Designing a small helical binder for ribosomal protein S1

How does a small helical protein hold a surface that is both oily and charged? The target, small subunit ribosomal protein S1 from Sinosporangium album (possibly just one domain of it), offers strands and loops where phenylalanines and leucines lie among arginines and acidic residues. Covering the nonpolar groups is favorable, but any polar group stripped of water along the way needs a new partner.

The target sequence is MVKKRKSETVIEFLGTLEPGQVRQGVVTSIERFGVFVDLGGADGLVNAAELTWRHFDDWSEIVEVGQEVVVMVLDVDLDRERLSLSLKALQADPLVEIARTRLGDVVTGPVTRVVPFGAFVAVAEGVEGLIHVSHFPMGRLPAEGRSLTFRIREINLIHRRVRLDLVQVNGQRH

The starting binder, 63 residues long, is MSELERVEKEFREKMPEPLVPVAMAIARKFGIKSFEELKEKIPNMTPNQWWDVAEDMKEERKQ

Predicted complex (target, then binder):
């Protein structure tokens, strides 16, 4: 007696999918390399690079197990029984929006991290920019959380870099 | 210090701690020797390469 194998059922479901399709699914696990999403007939992988535009410190802050999500099908490999998905493909790219509408603007935001060559600051949701250490009096970098006022000077969409000029260090901390 | 240990030290300095194991799995699999090479590799990884990394990391847990 021969039962239909689970892999045969999964292969049948995968055969109904095409790259570019938009589907609903449920998050089934959260891993350091990404999250798995069940589409009702197979699990797909949303890798870390396809999860969101913002920097990720903890996957649980972005999604929860059991959460319903909308994903785009990236790739279907029938031979390996692999389904690859994207959450990011359905989101507007925040860097493009800033480049189109806010270049040259003066913005206020907190220092998010400090490195020897400068301070990263929050420009907008999911977007950091860099103020080079040479902009700070006597090369004294600000503390994390410090509010700064800065000008958006240059955006490189290929390298995803935002260069900022310091306008002032604000008196209140975030 | 081995080459992989030096690479891991650089990654710990330049990325959030929870991501370092993924970065190291990528570095071991694809011969990545620096953070700059990692930054170039990640946007060019294919879906199957990401699946390979996922399977490698899941197998490492069973060991």
């Amino acid at each position: 007696m021969v039962k239909k194998r689970k892999s045969e059922t999964v292969i049948e479901f995968l055969g109904t999918l095409e790259p570019g399709q938009v589907r609903q699914g449920v998050v089934t696990s959260i891993e350091r390399f990404g999250v798995f999403v069940d589409l009702g007939g197979a699990d797909g992988l949303v890798n870390a690079a396809e999860l969101t535009w913002r920097h990720f410190d903890d996957w649980s802050e972005i999604v929860e197990v059991g959460q319903e999500v909308v994903v785009m099908v990236l790739d279907v490999d029938l031979d390996r029984e692999r389904l690859s998905l994207s959450l990011k493909a359905l989101q507007a790219d925040p860097l493009v929006e800033i480049a189109r509408t806010r270049l040259g603007d003066v913005v206020t935001g907190p220092v998010t991290r400090v490195v020897p060559f400068g301070a990263f600051v929050a420009v907008a949701e999911g977007v950091e920019g860099l103020i080079h250490v040479s902009h700070f009096p006597m090369g004294r970098l600000p503390a994390e959380g410090r509010s700064l006022t800065f000008r958006i000077r240059e955006i490189n969409l290929i390298h995803r870099r935002v260069r900022l000029d310091l306008v002032q260090v604000n008196g209140q901390r975030h | 210090m081995s080459e992989l240990e030096r690479v891991e030290k650089e990654f710990r300095e330049k990325m959030p701690e929870p991501l370092v194991p993924v970065a190291m799995a990528i570095a071991r699999k694809f011969g990545i020797k620096s953070f700059e090479e990692l930054k170039e590799k990640i946007p060019n990884m294919t879906p199957n390469q990401w699946w390979d990394v996922a399977e490698d990391m899941k197998e490492e847990r069973k060991q």

Every structure here is a model, and every effect on binding comes from calculation rather than experiment. The binder meets the target mainly through helix 4, with helix 2 alongside. Swaps are always in the binder, and each design is compared with the working design, the best one so far.

Binder P18 and P21, in helix 2, both graze target R32, and P18 also grazes target D57. What happens with P18->G and P21->E together? Predicted binding is stronger, and this becomes the working design. Both new residues still only brush R32, so the contacts explain little. Removing prolines may relax the helix, and glutamate may suit the nearby positive charge, but neither swap can be credited separately.

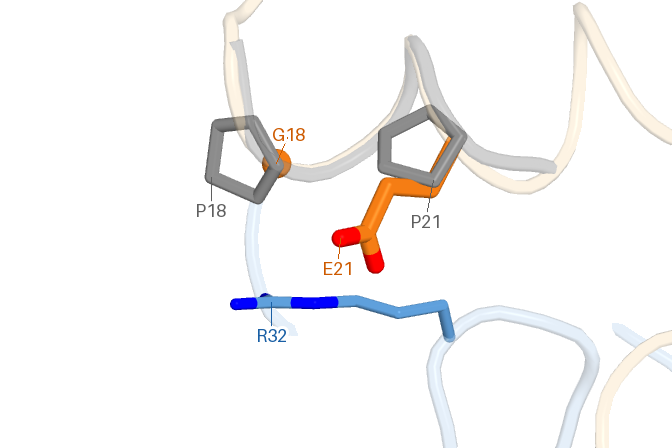
P18->G and P21->E near target R32, with the old binder laid onto the new pose, old side chains gray, new ones orange and target residues blue. Dashes in these pictures mark polar contacts in a single prediction; some don't hold up in repeat predictions, and the text doesn't count them.

The new G18 has only that faint contact with target R32. Does G18->A, adding a methyl group, make a difference? It is predicted to be neutral, so glycine stays. A18 makes a backbone hydrogen bond to R32, a reminder that an added bond need not bring a net gain.

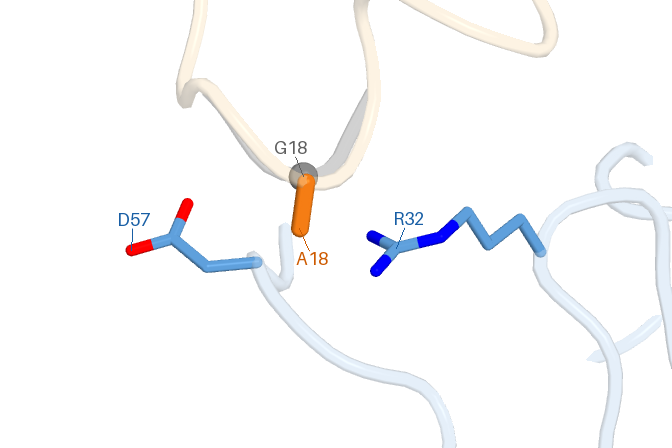
G18->A with target R32 and D57.

In helix 4, binder N48 hydrogen-bonds to target D77 and R82, with a backbone hydrogen bond to R82 as well. Can N48->I put a nonpolar side chain of similar size here? The modelled interface deteriorates sharply, and the binder can no longer be placed reliably. An amide both donates and accepts hydrogen bonds, whereas isoleucine probably leaves these charged neighbors unsatisfied.

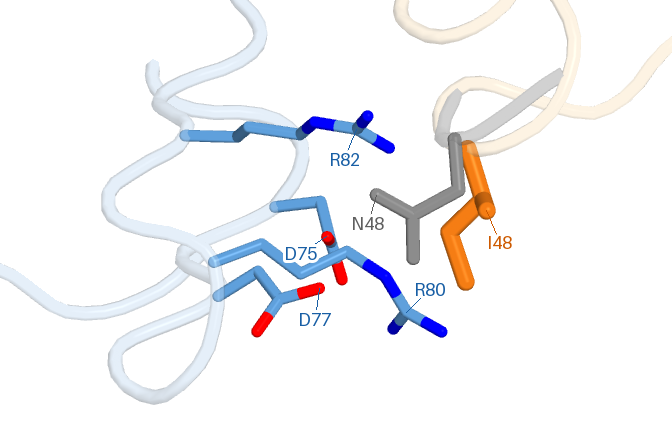
N48->I with target D75, D77, R80 and R82.

What about N48->K, which offers target D77 a positive charge in place of the amide's hydrogen bond? Computed binding goes down, and asparagine stays. The lysine lies near target R80 and R82, which likely repel it. Both replacements suggest that this mixture of charges suits a neutral, polar side chain.

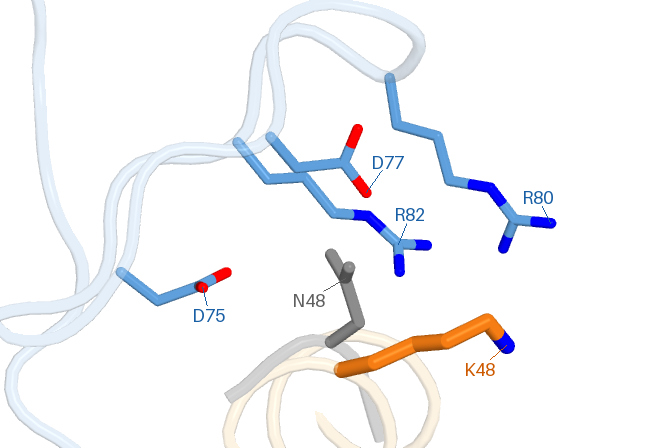
N48->K with target D75, D77, R80 and R82.

Binder P16, in a loop, rests against target D57, while K39 in helix 3 lies against the similarly charged target R113. How do P16->A and K39->Q fare together? Predicted binding is essentially unchanged, and neither is kept. A16 still touches D57, and Q39 has no lasting contact with the target. Relieving the apparent repulsion brings no visible benefit in this pair, perhaps because it lies outside the main site.

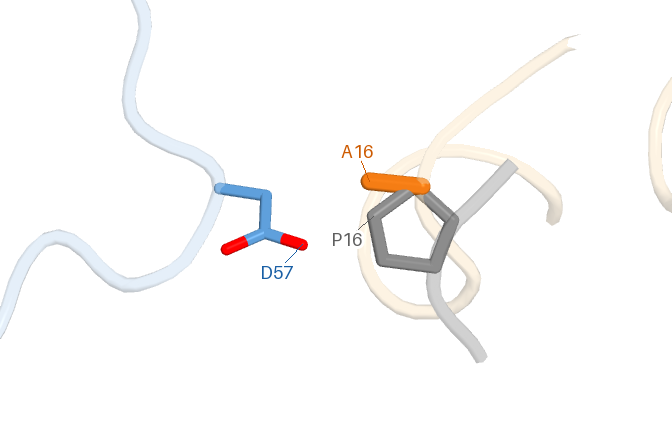
P16->A beside target D57.

Binder W50 in helix 4 lies across target N47, A48 and A49. Can W50->F do the same job with a smaller aromatic ring? Predicted binding is much weaker. F50 reaches N47 and A49 but loses A48. Tryptophan's broad double ring seems to be needed to cover this patch of small residues.

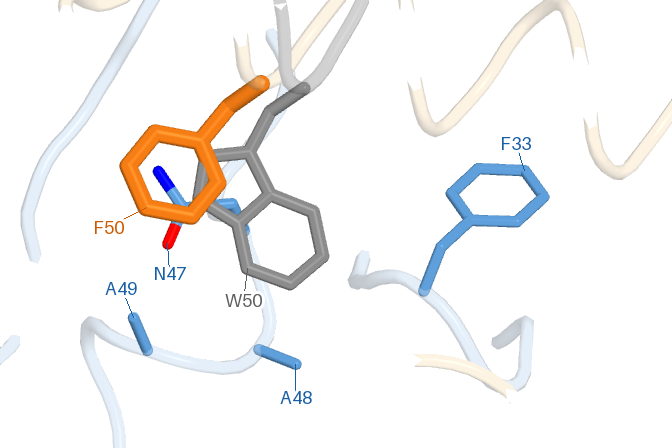
W50->F with target F33, N47, A48 and A49.

Its neighbor W51 nestles among target F36, L45, R82 and L83, hydrogen-bonding to S84 and the backbone of L83. What does the flexible, nonpolar side chain of W51->M make of this spot? The swap is predicted to destabilize the complex severely, and no trustworthy binding arrangement emerges. Methionine has neither the flat ring nor its NH group, so it probably gives up shape fit and hydrogen bonding at once.

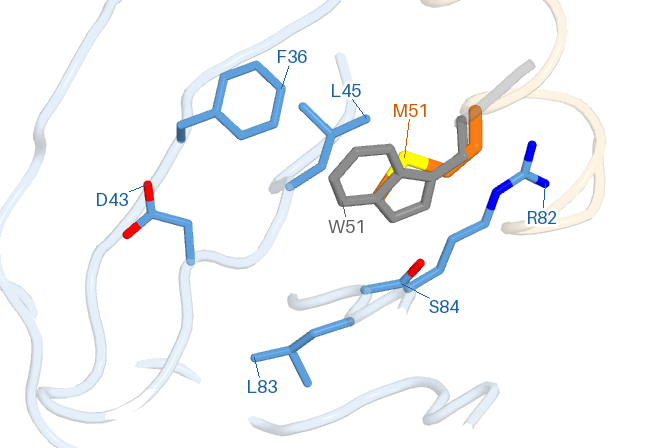
W51->M with target F36, D43, L45, R82, L83 and S84.

Binder P47, early in helix 4, sits against target D75. How does P47->V compare? It is predicted to be deleterious, although valine keeps D75 and also reaches target S84. The contacts alone do not account for this. Proline often suits the first turn of a helix, and its rigidity may help position the residues that follow.

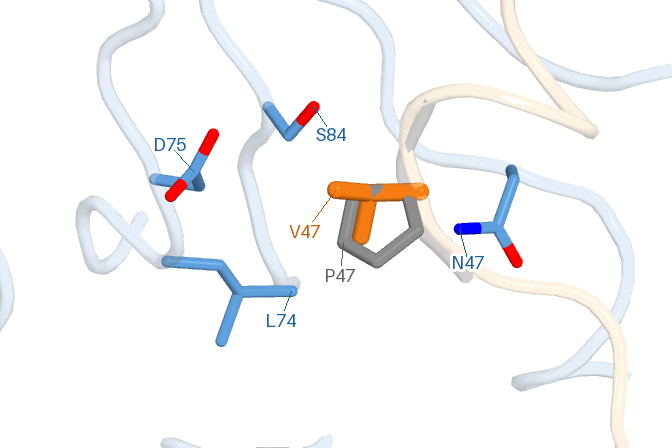
P47->V with target N47, L74, D75 and S84.

At the other end of that helix, binder R61 forms a salt bridge with target E31. Does R61->K change anything? Computed binding holds about level, and arginine is retained. Lysine makes the same bridge, which suggests that either positive group can serve here.

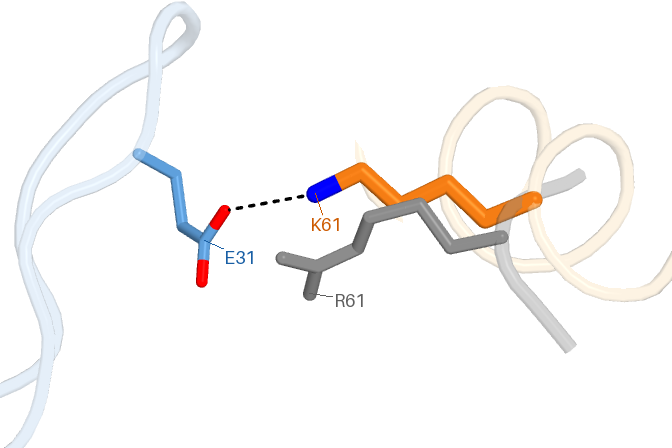
R61->K beside target E31.

Binder G18 skims target R32, and W50 covers target N47, A48 and A49. What if both become charged, through G18->D and W50->K? Computed binding goes down steeply, and the model finds no convincing placement. The swaps are not separated, but the earlier phenylalanine result makes the loss of W50 a likely cause, since a thin, charged chain is a poor substitute for a broad ring.

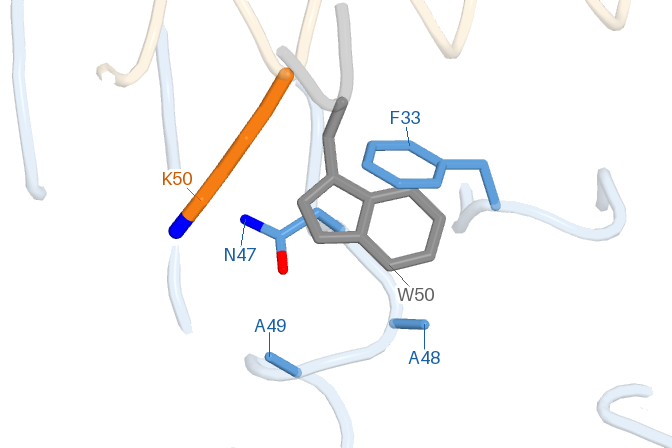
W50->K with target F33, N47, A48 and A49.

In the working design, binder K58 in helix 4 leans against target F33 and F36. What does K58->M do? The modelled interface improves, and M58 is carried forward. Methionine touches the same rings. It probably suits them because it keeps a long, flexible chain while dropping a charge that is costly to shield from water.

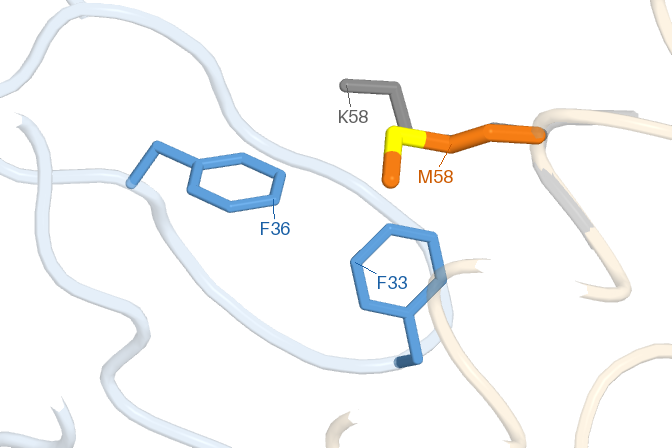
K58->M with target F33 and F36.

Binder W51 occupies its hydrogen-bonded site by target F36, L45, R82, L83 and S84, and binder E55 pairs with R82. Can W51->L and E55->D, both smaller, fill those roles? Predicted binding is far weaker. D55 keeps the salt bridge, but L51 touches only L45 and R82, and the hydrogen bonds are gone. Binder E21 loses contact with target R32 and binder M58 with target F36, although binder D52 gains a bridge to target R80. Losing the tryptophan is the likelier cause, but the shorter acid may contribute.

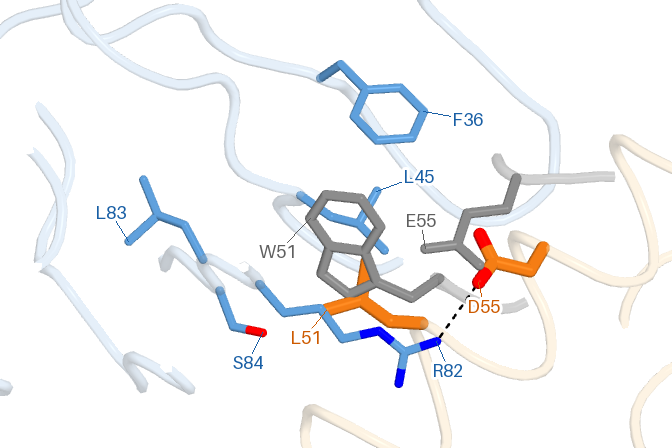
W51->L and E55->D with target F36, L45, R82, L83 and S84.

Binder P47 now touches target L74 as well as D75, and binder A54 in helix 4 meets target F33. What follows from P47->S with A54->I? The pair is predicted to destabilize the complex and is set aside. S47 keeps only D75, I54 adds target L45 to F33, and binder E21 slips off target R32. Either the lost proline or the added bulk could be responsible.

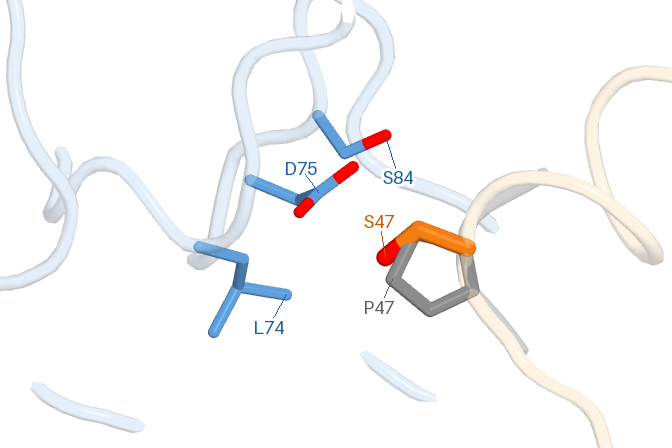
P47->S with target L74, D75 and S84.

Binder V22 in helix 2 fits against target R32 and F33, while W51 sits between target F36, L45 and R82. How does the site receive V22->M and W51->R? The modelled interface deteriorates greatly, leaving the binder's position uncertain. Arginine can donate hydrogen bonds, but it would bring a positive charge into a largely nonpolar site beside R82. Given the other W51 replacements, that could be explanation enough, and the effect of M22 remains unknown.

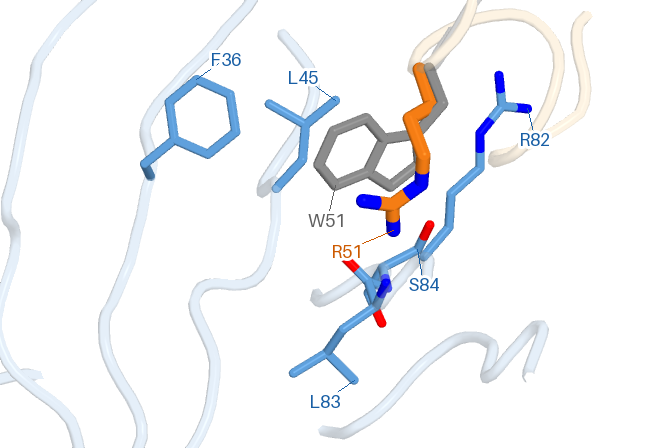
W51->R with target F36, L45, R82, L83 and S84, the variant laid onto the earlier design's pose.

What does A54->I do alone, where the binder's alanine touches target F33? Computed binding goes down. I54 again reaches F33 and L45, and binder P47 picks up target S84. However, binder E21 loses target R32, and binder W51 loses its hydrogen bond to the target L83 backbone. The bulkier residue seems to nudge the binder out of position. This could also explain the earlier paired result, leaving the effect of P47->S unresolved.

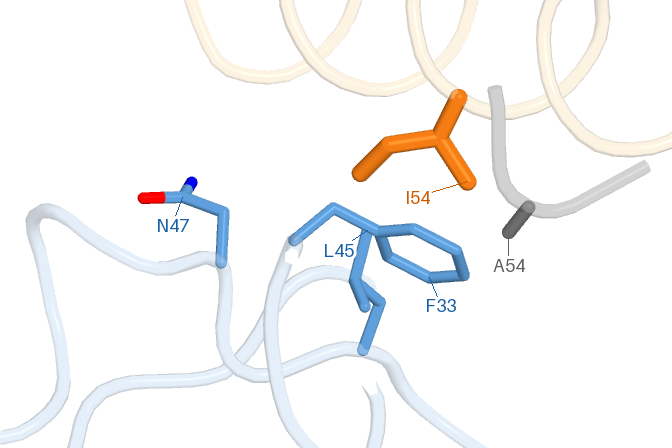
A54->I with target F33, L45 and N47.

Binder D52 in helix 4 forms a salt bridge with target R82, as binder R61 does with target E31. What happens when D52->G and R61->M remove both charges? The combination is predicted to be strongly deleterious. Each new residue only grazes its former partner, and binder E21 loses target R32. The missing bridges are the probable cause, and glycine may also loosen the helix, though the shares cannot be separated.

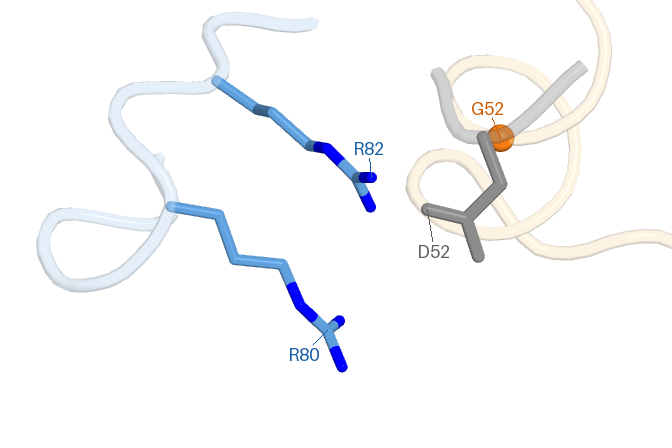
D52->G with target R80 and R82.

Binder L19 in helix 2 rests on target W59. What comes of L19->E, trading that nonpolar contact for an acid? Predicted binding is stronger, and E19 joins the working design. The glutamate lies against target H55 and hydrogen-bonds to it, while binder D52 gains a salt bridge with target R80. Together these apparently outweigh the lost W59 contact and the nearby negative charge of target D57.

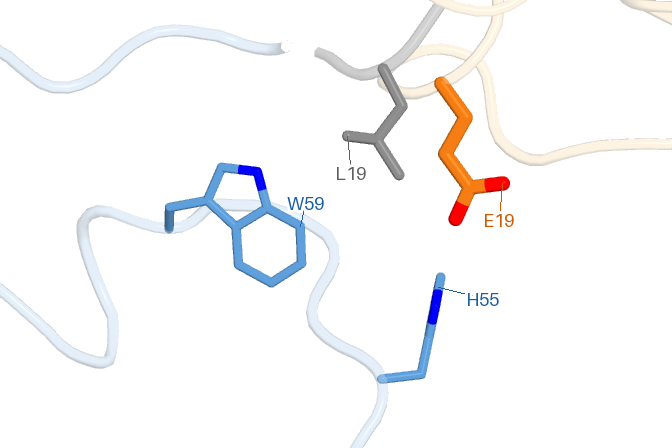
L19->E with target H55 and W59.

Binder V22 still sits against target R32 and F33. Is the smaller side chain of V22->A enough? The modelled interface deteriorates, so valine stays. Alanine hardly reaches either residue, which suggests that valine's branches fill useful space between helix 2 and this target loop.

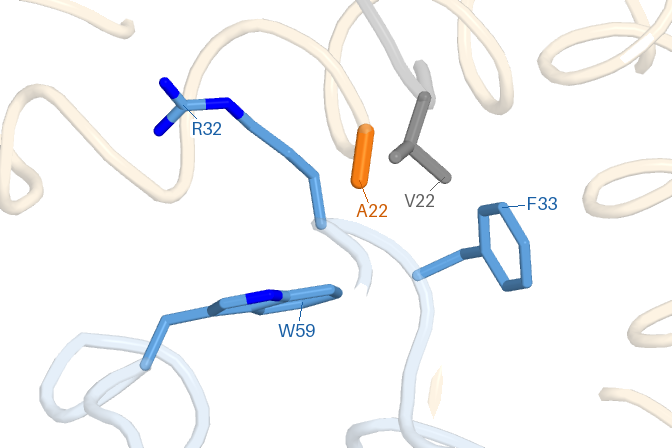
V22->A with target R32, F33 and W59.

The best design overall therefore carries P18->G, L19->E, P21->E and K58->M. Its predicted binding is far stronger than that of the starting binder, and its interface is modelled with confidence, now including a salt bridge from binder E21 to target R32.

Its sequence is MSELERVEKEFREKMPEGEVEVAMAIARKFGIKSFEELKEKIPNMTPNQWWDVAEDMMEERKQ

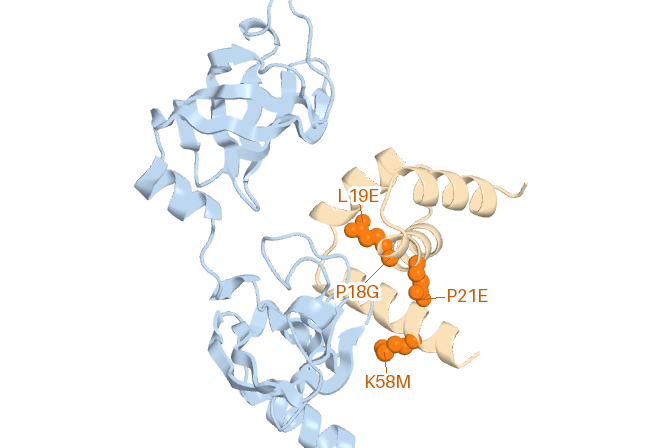
The whole final complex, with the target pale blue, the binder pale orange and the side chains that differ from the start as orange spheres.

So what does this target want from a binder? The predictions favor a core on helix 4, with W50 spread over target N47, A48 and A49, and W51 supplying both a large ring and hydrogen bonding near target F36, L45, L83 and S84. Beside them they favor a neutral amide at binder position 48, between target D77 and R82, and proline at 47. Around target F33, they favor nonpolar side chains of the appropriate size: valine at 22, a small alanine at 54 and methionine at 58, with the untested M57 alongside.

Around that core, the best model places binder acids D52 and E55 by target R82, with D52 also reaching R80, and glutamates at binder positions 19 and 21 by target H55 and R32. Either arginine or lysine at 61 pairs with target E31. The predictions argue against replacing either tryptophan, putting a nonpolar or positive group at 48, enlarging 54, shrinking 22, or removing the charges at 52 and 61 together. Extra contacts deserve caution when they disturb those already in place.